Engineer: A histidine from the triad that gives the HIT family its name lies in the site on our target, a HIT family protein from Marinococcus. The binder is a nanobody, numbered straight along its chain.

The target sequence is: MMTSCVFCDWSLEPRQHVVIEHDTWAFLQLEEADRKGAVLEGAGVLIPKAHRETVFDLTPEEWHAMHALLQDVYQYMNDHYEPSGYTIGWNSGEIGGQHIRHAHMHVLPRYQDERLAGQGIRYMFKEGRNARALENHIRSLSYREDS

The starting nanobody is: QVQLVESGGGSVQAGGSLRLSCAASGNVSSILDMGWFRQAPGKEREGVAALGTSGSYTYYADSVKGRFTVSLDNAKNTVYLQMNSLKPEDTALYYCAAAELSFLYYDFYEDFFDYWGQGTQVTVSA

Modelled complex:
């Protein structure tokens, strides 16, 4: 039996730390995210302990249990980082930006003084005018934005 | 400041192999991730493969999984991309990139890479 999943065997990456552990879930951070002033300061991931490849593979029981961990993460984040808000989400599949094939929910504390303060999940897609390259629609979508 | 110099590009027929190298110099101790991106004519640059300099994790795009292998020689500060079973759609300019942020939990997204090489051309003929 072989495995190379850092979310199944947490010791595989010595820079990752288990911050909060529940029965079927854990909240993990990388060491560099805990430094004051780091890019994505305080960011971490909630992971199911069972190896589910994407968020869509979570069981209803796992989904229900995640809520309790997220509340503990909220308390922890407020106590340790005092953020002004949060961006929370999943990437699913390579096209959606998922690079580790073990489901993980990002929790990104957000701060008033960060460069992109106030920009949410959709920001980069709108800035880049992220449209599909459908052949019959490309001509109408390729003009410059006027605003 | 970190400088990256790629080599090993060239022309090969479909089914062939190439090995790319990227030598890093300068303040290399600050680098946590290294990887490879590629850009085909008329397309956006895309991530191909990456690894953590700790040696504990790698990433591969689905389109290259099983065919490409990324590796690192820490003594030489050189990352390699072994490309096997090459296809015409692998034709692209291949860039080495390095980051001072670990992407272990985060998306393999080019805007997080701090340093870039000038690229080496790979051409795969049918």

How do they meet?

Analyst: The binder's CDR3 lies against a largely hydrophobic patch and the target's His99 and His106, while CDR2 meets the target's Glu13 and Arg15. All structures and outcomes here are computed, with nothing measured at the bench.

Engineer: The first round is Y105E, in CDR3. What happens?

Analyst: Predicted binding is far weaker. The binder's Tyr105 packs against the target's Phe7, Leu28, Gln29, Leu30 and Val45 and hydrogen-bonds to Gln16. With glutamate, no reliable pose emerges. A charged side chain probably suits this greasy pocket poorly, and it cannot fill the ring's space.

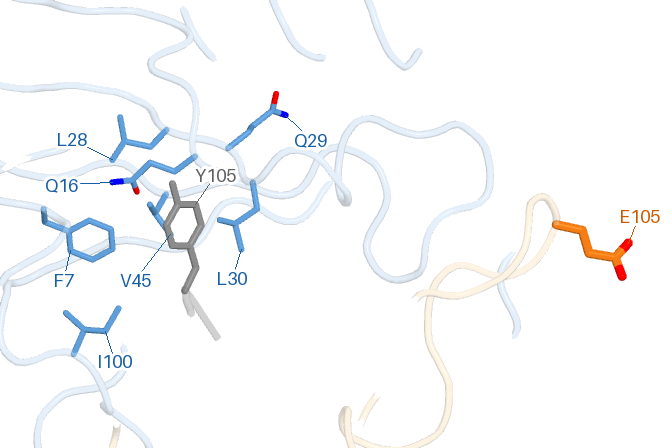
Y105E overlaid on the earlier pose near the target's Phe7, Gln16 and Leu30, with the old side chain gray, the new one orange and target residues blue. Here and below, any dashes link polar atoms that lie close in one sampled model; some don't hold up in repeat predictions, and the text doesn't count them.

Engineer: What about S54W+Y106Q?

Analyst: That is expected to be a much weaker binder, with no trustworthy placement. Originally, Ser54 in CDR2 hydrogen-bonds to the target's Glu13, and Tyr106 in CDR3 rests on the target's Leu40, Ala43 and His106. Tryptophan may crowd the first spot and glutamine underfill the second, but their effects cannot be separated.

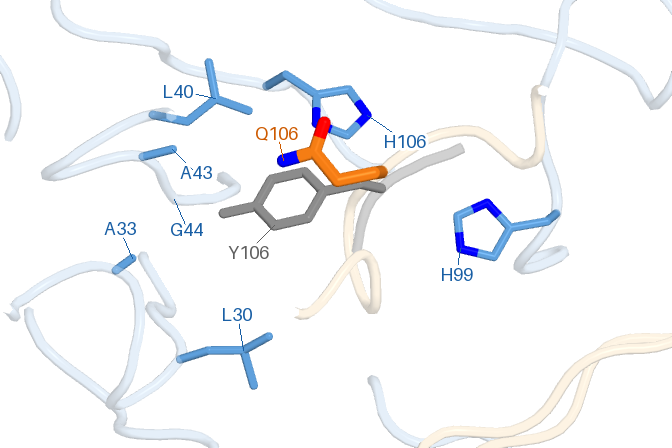
Y106Q beside the target's Leu40, Ala43 and His106.

Engineer: And Y59L, in CDR2?

Analyst: It is predicted to be harmless, though no gain. Tyr59 lies against the target's His99, which leucine only grazes, and the binder's Tyr57 loses its hydrogen bond to the target's Arg15. Neither contact seems essential. The starting nanobody remains the best design so far.

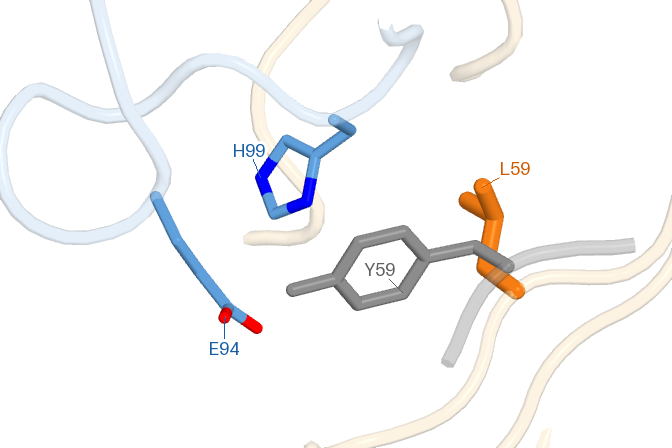
Y59L near the target's Glu94 and His99.

Engineer: How does L32R+F108Y fare?

Analyst: Predicted binding is stronger, and both swaps carry forward. In CDR1, Leu32 hardly reaches the target's Arg15 and Glu32. Arginine packs against both and forms salt bridges with the target's Glu31 and Glu32, despite the like charges of Arg15 and Arg35 nearby. In CDR3, Phe108 has a backbone hydrogen bond to the target's His99, whereas tyrosine makes no lasting contact. The binder's Thr53 also takes over from Tyr57 in bonding to the target's Arg15. The salt bridges are a plausible cause, but this round isolates neither swap.

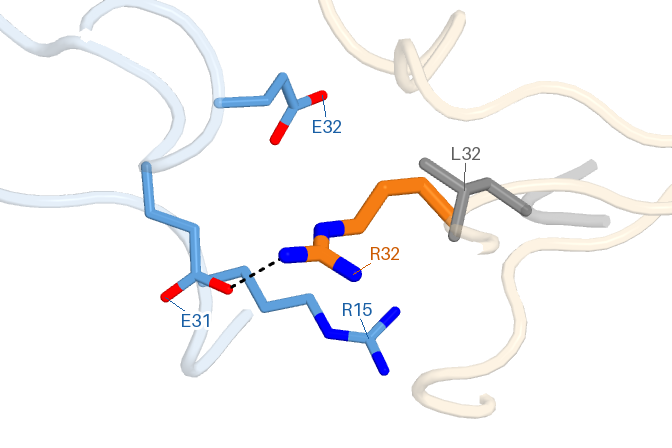
L32R with the target's Arg15, Glu31 and Glu32.

Engineer: On that design, what does F103P+Y105Q do?

Analyst: The pair is predicted to be very harmful. The binder's Phe103 hydrogen-bonds through its backbone to the target's His99, and Tyr105 fills its pocket, now also with a backbone bond to the target's His106. The variant has no dependable pose. Proline restricts the backbone and removes its NH, while glutamine, like glutamate earlier, lacks the ring. Either could be responsible.

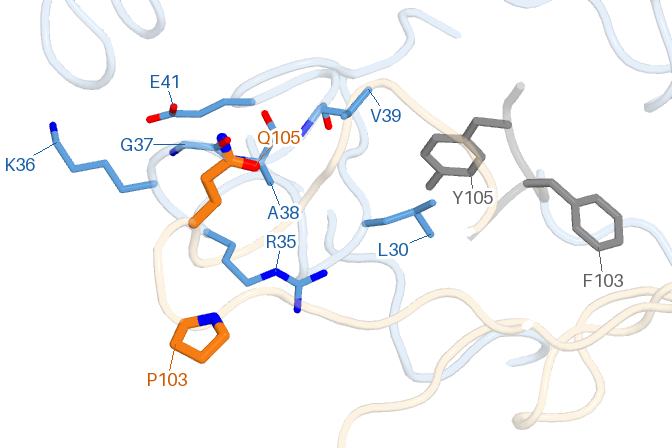
F103P+Y105Q overlaid on the earlier pose, with the target's Leu30, Arg35 and Val39.

Engineer: What about Y57R, in CDR2?

Analyst: Predicted binding is much weaker. Tyr57 only brushes the target's Glu13 in the best design so far, yet with arginine the complex cannot be placed with confidence. So light a contact does not explain the loss, and a nearby acid evidently does not guarantee that arginine will fit.

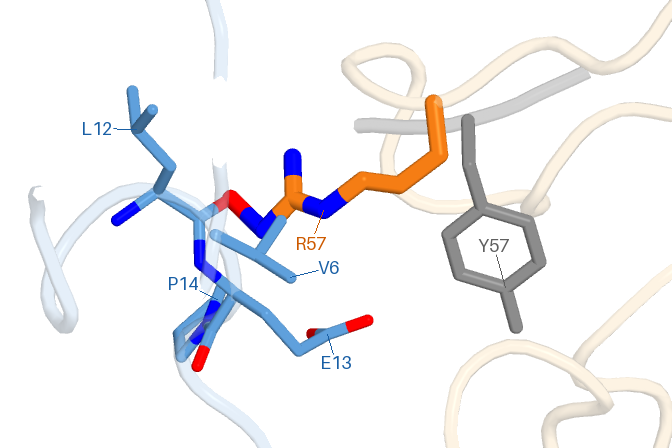
Y57R near the target's Leu12, Glu13 and Pro14.

Engineer: And S102H+D107T, both in CDR3?

Analyst: This variant is expected to be a far weaker binder. The binder's Ser102 makes a backbone hydrogen bond to the target's Glu32, and Asp107 sits against the target's Gly97. After the swaps, no convincing pose remains. A bulky histidine or a branched threonine might distort the loop, though neither can be singled out.

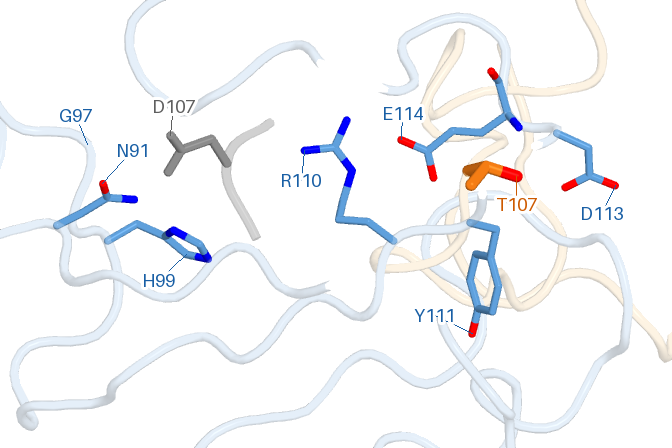
D107T overlaid on the earlier pose near the target's Asn91, Gly97 and His99.

Engineer: What comes of S56H+L104R?

Analyst: Together they are predicted to be very harmful, leaving the pose uncertain. Ser56 in CDR2 hydrogen-bonds to the target's Glu13. Leu104 in CDR3 nestles among the target's Val6, Glu13, Leu30 and Ile100, with a backbone bond to His99. Arginine would bring charge into mostly nonpolar surroundings, but the histidine may contribute too.

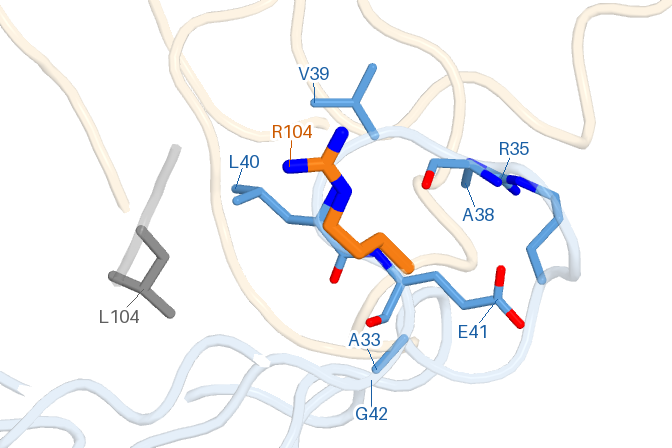
L104R overlaid on the earlier pose, with the target's Arg35, Val39 and Leu40.

Engineer: And S56G by itself?

Analyst: Predicted binding is weaker. The serine's hydrogen bond to the target's Glu13 disappears, and glycine just skims the target's Val6 and Leu12. The binder's Tyr57, Tyr59 and Asp62 gain packing, but its Thr53, Leu101 and Phe103 lose their contacts with the target's Arg15, Leu40 and His99, respectively. The small hydroxyl probably helps hold the nanobody in register.

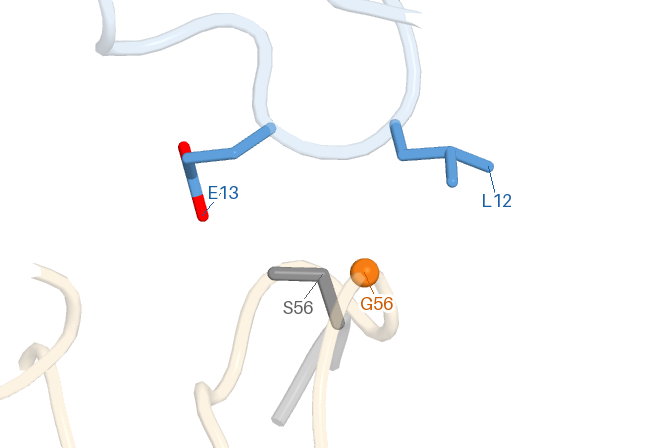
S56G beside the target's Leu12 and Glu13.

Engineer: How about S102A+L104T?

Analyst: The result is expected to be a much weaker binder, without a reliable pose. The binder's Ser102 bonds to the target's Glu32 through the backbone, which alanine could in principle preserve. Threonine is shorter and more polar than Leu104, so it may fall short of the target's Val6, Leu30 and Ile100. That points toward the leucine, though the paired swaps leave it unproven.

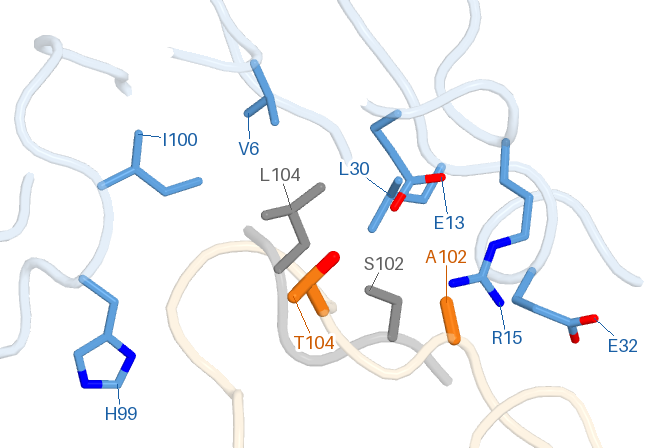
S102A+L104T with the target's Val6, Leu30, Glu32 and Ile100.

Engineer: What does T53R do in CDR2?

Analyst: It is predicted to be very harmful. Threonine hydrogen-bonds to the target's Arg15, while arginine finds no stable partner. The binder's Leu101, Tyr106 and Tyr109 also lose their packing on the target's Leu40, His106 and Met124, respectively. A long, positive side chain facing another arginine may push the interface out of alignment.

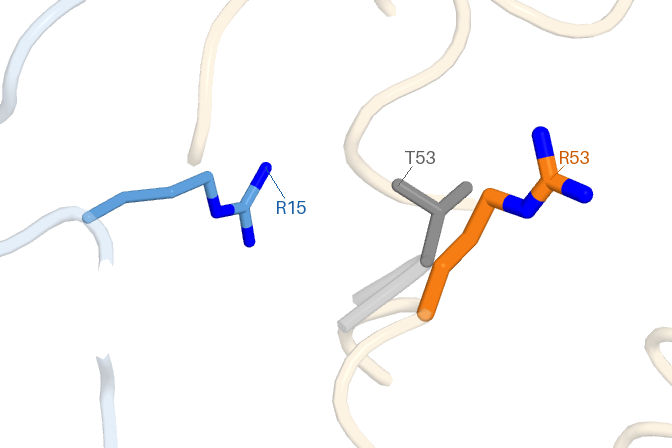
T53R beside the target's Arg15.

Engineer: Back in CDR1, what about R32S?

Analyst: Predicted binding is weaker. Serine offers a backbone hydrogen bond to the target's Arg15, but gives up arginine's packing and its salt bridges to the target's Glu31 and Glu32. Those appear to be worth more than relief from the nearby positive charges.

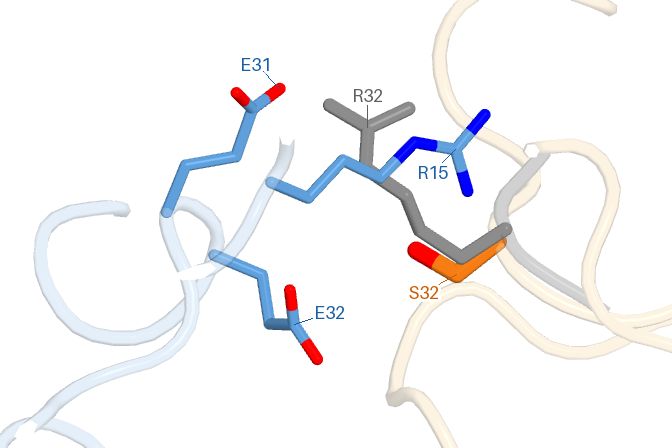
R32S with the target's Arg15, Glu31 and Glu32.

Engineer: And R32N?

Analyst: This too is expected to be a weaker binder. Asparagine packs against the target's Arg15 and hydrogen-bonds to it, but the salt bridges are gone, as are the target contacts of the binder's Thr53 and Tyr109. Both neutral replacements suggest that reaching the glutamates with a positive charge matters. Arg32 stays.

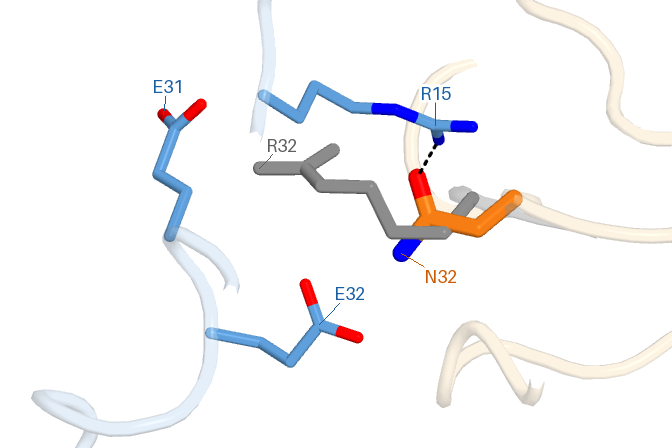
R32N with the target's Arg15, Glu31 and Glu32.

Engineer: What happens with D107N, in CDR3?

Analyst: The swap is predicted to be helpful, and it joins the best design so far. Aspartate packs against the target's Gly97, whereas asparagine only lightly touches Gly97 and His99. The binder's Ser30 gains a backbone hydrogen bond to the target's Arg35. The local contacts do not account for the gain, though shedding a negative charge while keeping nearly the same shape may help.

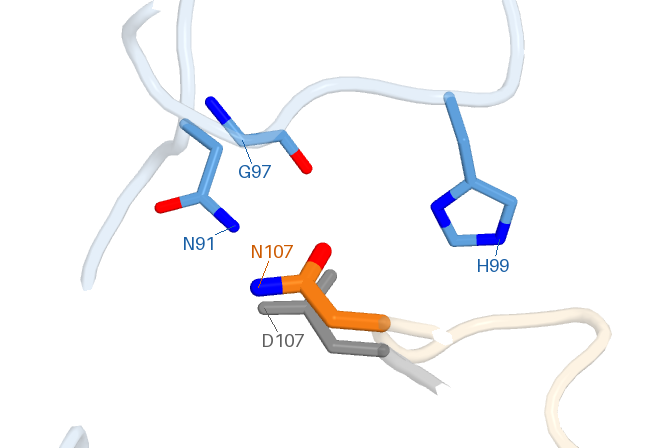
D107N near the target's Asn91, Gly97 and His99.

Engineer: And Y108F+D114L on top of that?

Analyst: Predicted binding is stronger, so both are kept. The binder's position 108 returns to phenylalanine, with neither ring holding a steady contact. Asp114, also in CDR3, has none either, while leucine brushes the target's Gly128 and Arg129. The binder's Asn107 now packs on the target's His99 and its Tyr109 on the target's Lys126, though its Tyr106 loses a backbone bond to His99. The loop may settle differently, but neither swap can take the credit alone.

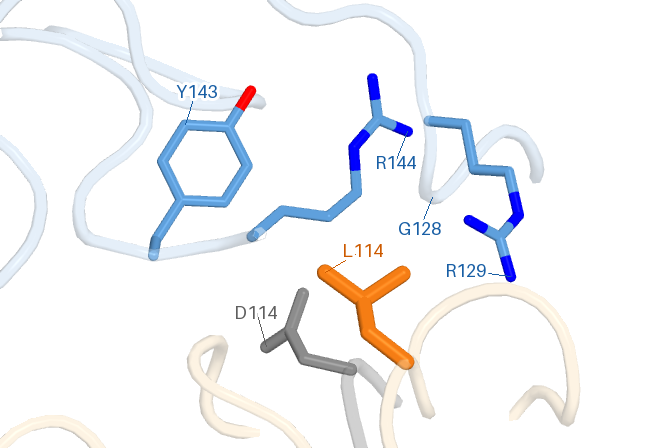
D114L near the target's Gly128 and Arg129.

Engineer: Which design comes out best overall?

Analyst: The one carrying L32R+D107N+D114L. It is expected to be a far stronger binder than the start, although confidence in its modelled interface is only moderate.

Its sequence is: QVQLVESGGGSVQAGGSLRLSCAASGNVSSIRDMGWFRQAPGKEREGVAALGTSGSYTYYADSVKGRFTVSLDNAKNTVYLQMNSLKPEDTALYYCAAAELSFLYYNFYEDFFLYWGQGTQVTVSA

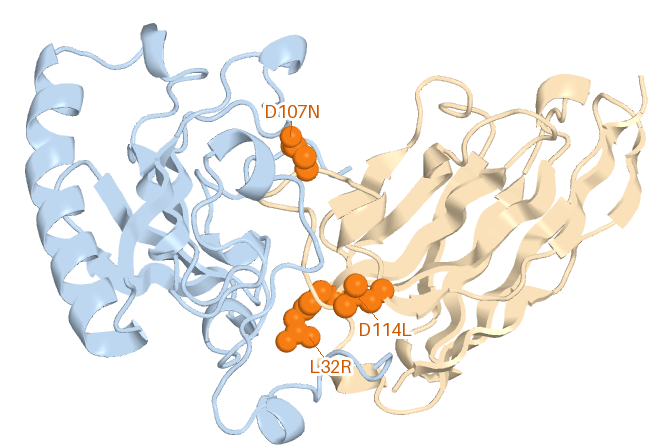
The final complex, with the target pale blue, the binder pale orange and the side chains that differ from the start as orange spheres.

Engineer: So what does this target want from a binder?

Analyst: The predictions favor a hydrophobic CDR3 core with polar anchors around it. The binder's Tyr105 fills the pocket formed by the target's Phe7, Leu28, Leu30 and Val45 and bonds to Gln16. Beside it, the binder's Leu104 covers the target's Ile100, and its Tyr106 covers the target's Leu40 and His106, though these two positions change only in paired swaps.

Around that core, the predictions favor arginine at binder position 32 for the target's Glu31 and Glu32, and small hydroxyl side chains at binder positions 53 and 56, and possibly 54, for the target's Arg15 and Glu13. Neutral asparagine is preferred to aspartate at binder position 107. Leucine at 114 is part of a favorable pair, and 59 tolerates leucine.

They disfavor arginine at binder positions 53 and 57, glycine at 56 and short neutral side chains at 32. They also argue against trading the hydrophobic side chains at 104 to 106 for polar or charged ones, most clearly at Tyr105.